A methionine lies among leucines and a valine on one helix of a Sigma-70 family RNA polymerase sigma factor from Blautia, forming a greasy strip bordered by charged side chains. The starting binder is an 80-residue miniprotein with two helices.

Target sequence: MGIKVTRDMLDRYRKLKQEIPVLELELLMMKNTEAGLGNDTIFDYQTGYPRPQSVVGFDQKKYDRREKVLERKKEKVKAMDQWIDDIKDGQTRCVFRMFYKQNMTWKAIAKQIGMPHNEDYPRLHIRDAYLKKCGIK

Starting binder: NEDDEEEENLKELARLLMRMLRILAKIEYYKRMLKLAGDNPEKQEEYRKKLARLLREAVRTWKKIEKYQDLFEKIDAKED

Predicted starting complex, target first:
Amino acid sequence: MGIKVTRDMLDRYRKLKQEIPVLELELLMMKNTEAGLGNDTIFDYQTGYPRPQSVVGFDQKKYDRREKVLERKKEKVKAMDQWIDDIKDGQTRCVFRMFYKQNMTWKAIAKQIGMPHNEDYPRLHIRDAYLKKCGIK
Amino acid sequence: NEDDEEEENLKELARLLMRMLRILAKIEYYKRMLKLAGDNPEKQEEYRKKLARLLREAVRTWKKIEKYQDLFEKIDAKED
Repeated sequence: MGIKVTRDMLDRYRKLKQEIPVLELELLMMKNTEAGLGNDTIFDYQTGYPRPQSVVGFDQKKYDRREKVLERKKEKVKAMDQWIDDIKDGQTRCVFRMFYKQNMTWKAIAKQIGMPHNEDYPRLHIRDAYLKKCGIK
Repeated sequence: NEDDEEEENLKELARLLMRMLRILAKIEYYKRMLKLAGDNPEKQEEYRKKLARLLREAVRTWKKIEKYQDLFEKIDAKED
């Protein structure tokens, strides 16, 4: 079953794409903290030998919860990517790609589509008009 | 504005996490080298000094990462 695209998901798309690599790195750090530096290993600066401190263990439940959050974020981005790529009209598809995937300003998009003095056209008459046609507010 | 500031904070957090991962990998490398050095006192002293420096770098980097606690809470929140 596909995920239904909403205005909220479109508005979060850019942030989701930025959050995913951070969460991936956080998960990697949780695994490497257990194997490497870890809260259970502290060096004694005077002797240079490790001094164990058994305060923290690997929290598997926390890791699994965050991994599920990561997978859900990836699912939403994938659904949005597919939805944009499935737009039938070539100009409309390009406007959505430029705004949501490439983070272009409406002024830059208007210039790209041959309307450098009408930045309202791609925003209102392409993006908003398509959303209205799809029943997305 | 708020969206631009949050984007820059996410980029900085990613940079710090990548730096921490590199430091942790170096620590693991020198821990292995210390074990392989056996009873060689010059190599053991060398590797312990490198580990001490890397640990201090890790602590400094970790303190910078901790400043982003609110952003971590937002990122880690359940996604509907």

That methionine is the target's M29, touched at first by the binder's M20, L21 and W62. All structures and binding effects here are computed, and would need confirming by experiment. Each variant is built on the reference, the best design so far, and is compared with it.

## D3→E/R48→I

Binder D3, on the first helix, forms a salt bridge with target K15, while R48, on the second, hydrogen-bonds to target Y49. With both replaced, computed binding drops sharply, and no reliable bound arrangement emerges. Isoleucine cannot make arginine's side-chain hydrogen bond, but the cause remains uncertain.

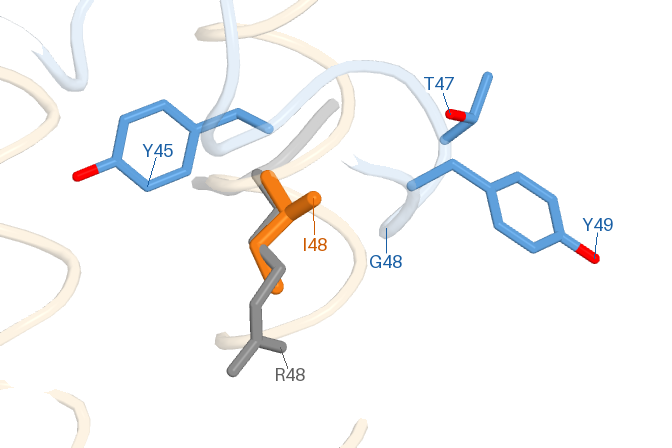
R48→I near target Y45 and Y49, with the old side chain gray, the new one orange and target residues blue. Each close-up shows one of several predicted models, with close polar atoms joined by dashes; a bond that most other predictions lack is treated as absent in the text.

## L24→F/D76→K

The binder's L24 rests against target N32 and L37, and its D76 pairs with target R66. This variant ranks far worse and cannot be placed on the target with confidence. The larger ring may crowd its neighbors, or lysine may be repelled by the arginine.

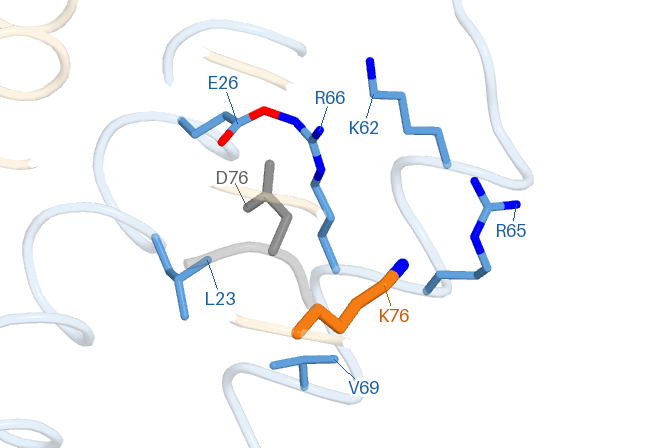
D76→K with target E26, K62, R65 and R66.

## K31→R/E66→N

Binder K31 only grazes target A35 and G36, and binder E66 has no lasting contact. Computed binding goes up, making this the reference.

R31 hydrogen-bonds to the backbone of target G36, plausibly helped by arginine's longer reach, while N66 brushes target K62. The binder also shifts, bringing L17 against target E26 and L24 against target T33, so neither replacement can take sole credit.

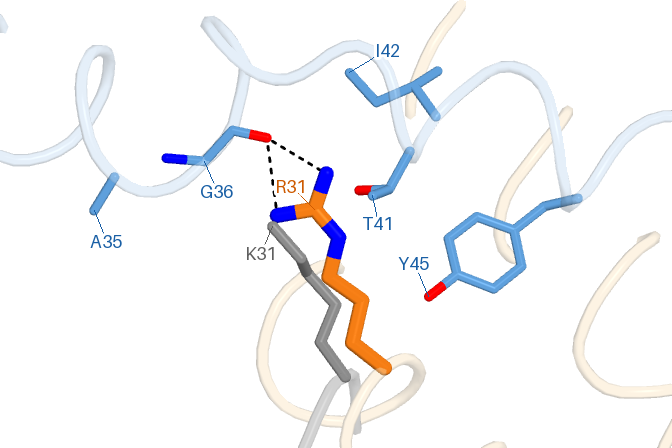
K31→R beside target A35, G36 and I42.

## E7→K/E73→Y

Near the binder's N-terminus, E7 lightly touches target Q18. On its second helix, E73 makes a salt bridge with target R66. The pair is predicted to impair binding severely.

K7 stays peripheral, and Y73 meets target L23, R66 and V69 and hydrogen-bonds to E26. These additions may not repay the lost salt bridge, and binder I65 also leaves target M29.

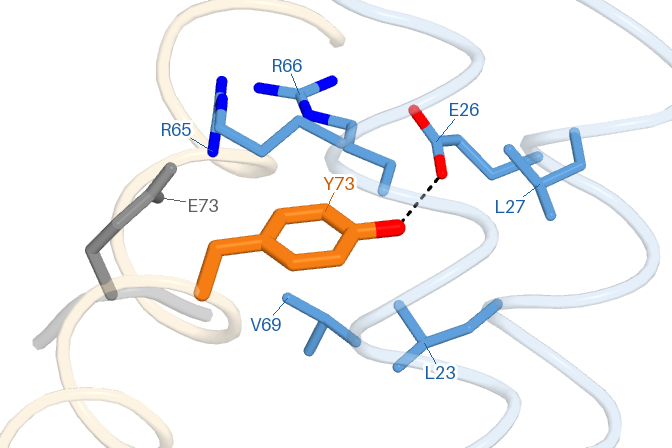
E73→Y among target L23, E26, R66 and V69.

## L21→M/A52→L

In the middle of the interface, binder L21 nestles against target L28, M29 and N32. Binder A52 makes no steady contact. The result ranks far worse.

L52 finds no partner, M21 loses target N32, and the shifted binder pulls L17 off target E26 and M29. Flexible methionine may hold this spot less well than branched leucine.

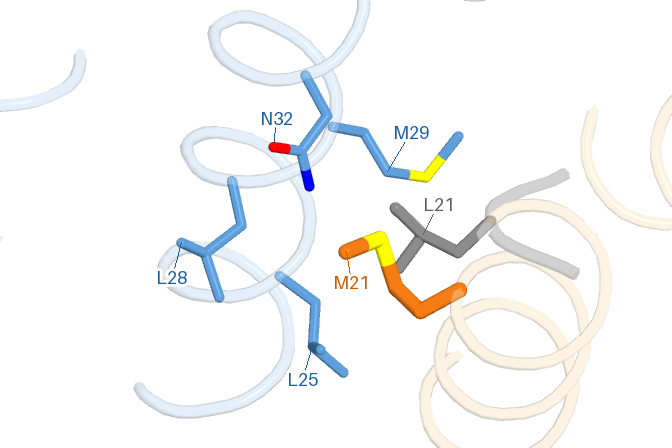
L21→M against target L25, L28, M29 and N32.

## D76→G/E79→I

At the binder's C-terminal end, D76 now forms salt bridges with target R12 and K73, and E79 also pairs with R12. Replacing both sends computed binding down.

The binder shifts, with G76 making a backbone hydrogen bond to target R66 and I79 leaning on target R72. Losing both acids beside a basic surface may be costly, and glycine may also loosen the helix.

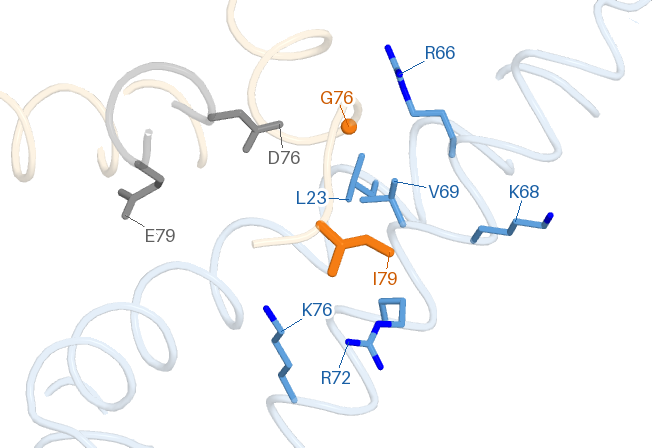
D76→G/E79→I near target R66, V69 and R72, with the old binder overlaid on the new pose.

## L17→S/L21→F

These binder leucines sit one turn apart, L17 covering target L25, E26 and M29, and L21 covering L28, M29 and N32. Computed binding falls steeply.

The binder adopts a different pose, in which S17 meets target V22 and L25, and F21 meets E24, L25 and L28. Neither reaches M29, suggesting that a small polar side chain and a bulky ring cannot reproduce the leucines' fit.

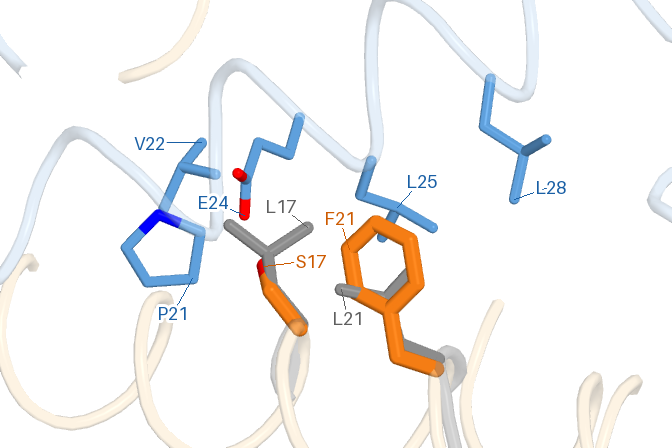
L17→S/L21→F near target V22, E24, L25 and L28, with the old binder superposed on the new pose.

## L24→D/R31→Y

Binder L24 lies against target N32, T33 and L37, and binder R31 holds the backbone of target G36. This combination ranks worse.

In a shifted pose, D24 just brushes target N32 and Y31 grazes target P50. A short, charged side chain probably makes a poor partner for L37, though the hydrogen bond to G36 disappears too.

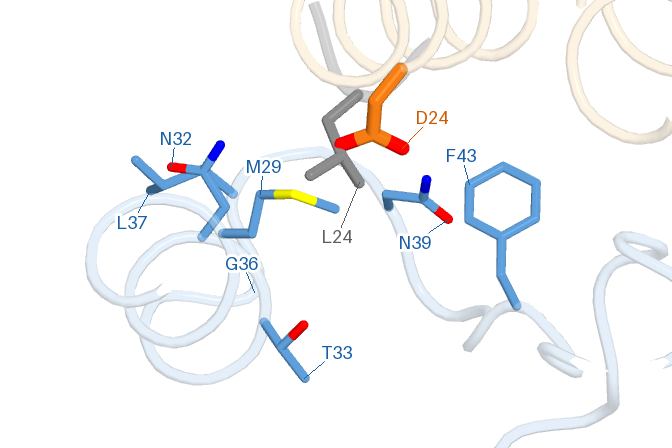
L24→D facing target N32, T33 and L37.

## L13→F/E79→N

On the first helix, binder L13 touches target V22. On the second, E79 forms its salt bridge with target R12. The replacements are predicted to improve binding, and both pass into the new reference.

F13 spans target V22 and E26, while N79 still lies against R12 without the charge pairing. Binder L21 also gains target L25. Broader coverage by the ring is a plausible explanation, although it is never tested alone.

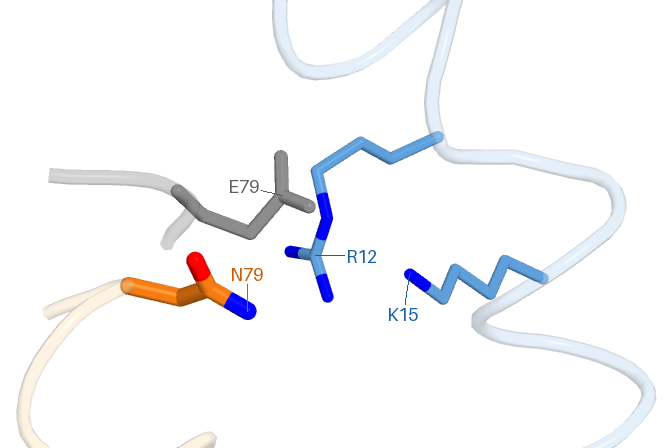
E79→N beside target R12 and K15.

## I27→N/D76→N

Binder I27 skims target L37. Binder D76 now bridges target R66 and K73 and touches V69, but also sits near the like-charged E19. Computed binding hardly changes, so the reference stays.

N27 settles against L37, and N76 only brushes V69 and K73. The aspartate's salt bridges appear dispensable here, perhaps because removing its charge also relieves repulsion from E19.

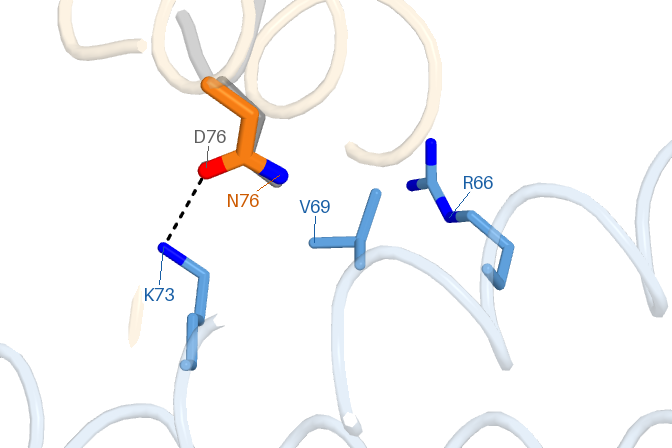
D76→N with target R66, V69 and K73.

## L51→I/V59→Y

Two second-helix binder residues face target loops, L51 resting on Y45 and V59 grazing Q53 and V56. The variant ranks about the same and is not carried forward.

I51 loses Y45, and Y59 scarcely reaches V56 despite its size. These loop contacts seem to contribute little.

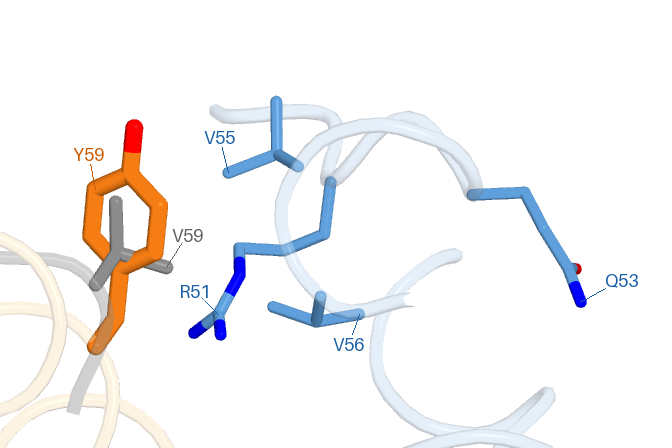
V59→Y near target Q53, V55 and V56.

## M20→F/K50→Q

The binder's M20 touches target M29, whereas its K50 has no regular partner. Predicted binding is essentially unchanged, and the reference is retained.

Q50 stays out of contact, while F20 reaches target M29, T33 and L37. However, binder L24 loses T33 and binder I65 loses M29, so the ring may merely redistribute the packing.

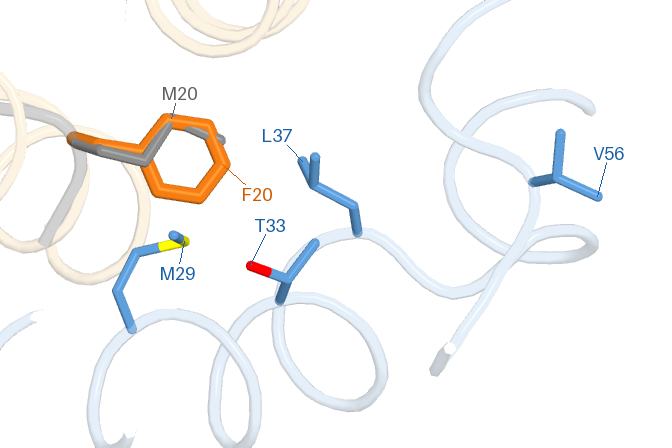
M20→F among target M29, T33 and L37.

## Q69→W/D76→W

Binder Q69 hydrogen-bonds to target E26 and K62, and D76 pairs with target R66 and K73. With two tryptophans, computed binding goes down.

W69 contacts target M29, and W76 spreads over E19, V22, L23 and R66, hydrogen-bonding to E26. Since the earlier variant with N76 holds level, bulk or the loss of Q69's hydrogen bonds is a likelier cause than the missing charge.

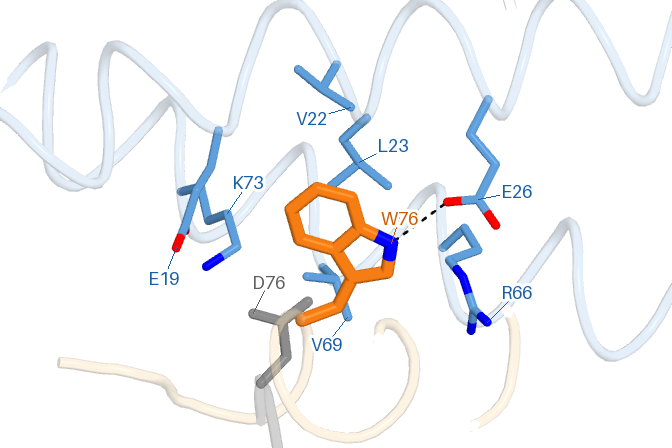
D76→W with target E19, V22, L23, E26 and R66.

## A14→Y/L34→F

On the first helix, binder A14 sits against target V22, and L34 just reaches target Y45. Enlarging both is predicted to impair binding greatly.

Y14 still touches only V22, F34 has no steady partner, and binder L21 loses target L28. Tyrosine may be too large for alanine's space, but the contacts do not clearly explain so big a drop.

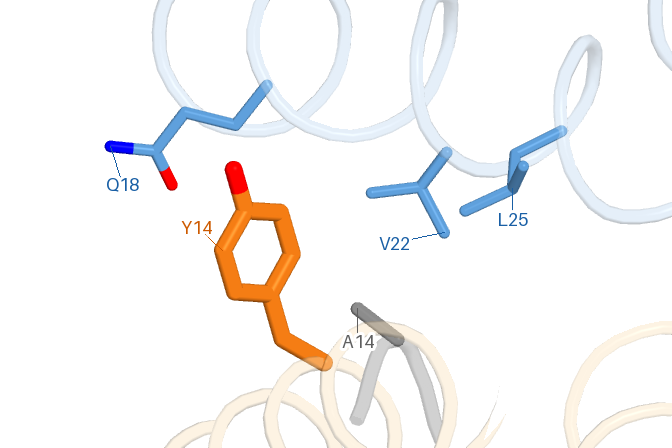
A14→Y beside target Q18, V22 and L25.

## E6→V/L17→E

Binder E6 forms a salt bridge with target K15, and L17 covers target L25, E26 and M29. The variant ranks far worse, with no dependable pose.

Glutamate would put a negative charge on the greasy strip, next to the target's own E26. That probably matters more than losing E6's salt bridge, which an earlier reference does without.

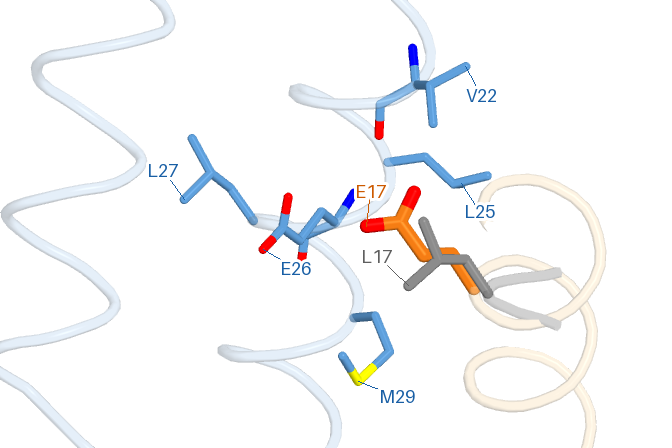
L17→E near target L25, E26 and M29, with the variant overlaid on the earlier design's pose.

## E7→D/R48→E

Binder E7 grazes target Q18, and R48 now leans on target Y45. Computed binding stays roughly level, leaving the reference in place.

D7 brushes target K15 and Q18, while E48 loses steady contact. Arginine thus seems unnecessary at this position in the current pose.

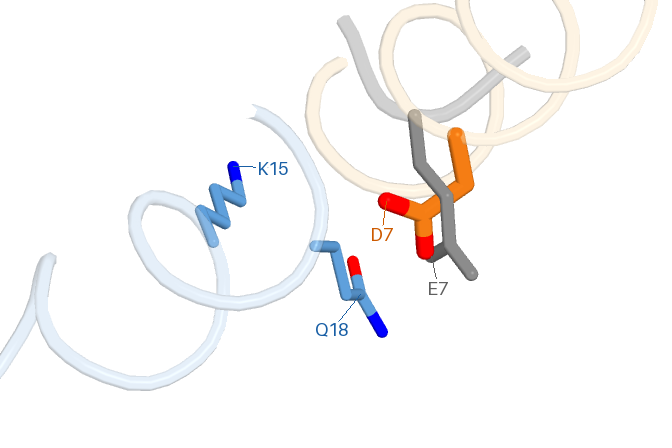
E7→D near target K15 and Q18.

## What the predictions favor

The best design overall carries L13→F/K31→R/E66→N/E79→N. It ranks far better than the start, with a confidently predicted interface.

Final binder: NEDDEEEENLKEFARLLMRMLRILAKIEYYRRMLKLAGDNPEKQEEYRKKLARLLREAVRTWKKINKYQDLFEKIDAKND

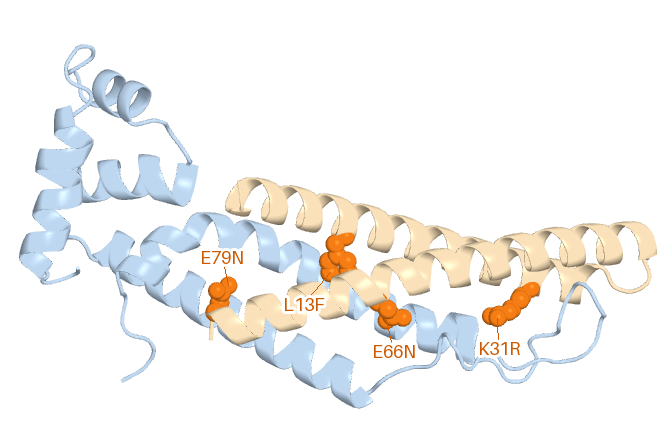
The final complex, with the target pale blue, the binder pale orange and side chains that differ from the start as orange spheres.

The predictions favor a hydrophobic first-helix face along the target's strip from V22 through M29 to L37. Binder leucines at 17, 21 and 24 form its center, and every variant replacing one ranks lower. Around them, the preferred pattern is phenylalanine at 13, a small alanine at 14, methionine or phenylalanine at 20, and arginine at 31 to reach the backbone of target G36.

On the binder's second helix, W62 and I65 add hydrophobic contact, while polar residues suit the charged border: glutamine at 69, glutamate at 73, aspartate or asparagine at 76, and asparagine at 79. Binder positions 27, 48, 50, 51 and 59 appear more forgiving.

Because replacements come in pairs, each preference is an inference. Overall, the predictions argue against charged or small polar side chains in place of the central leucines, and against large rings at binder positions 14, 21, 24, 69, 73 and 76, even where they touch more of the target.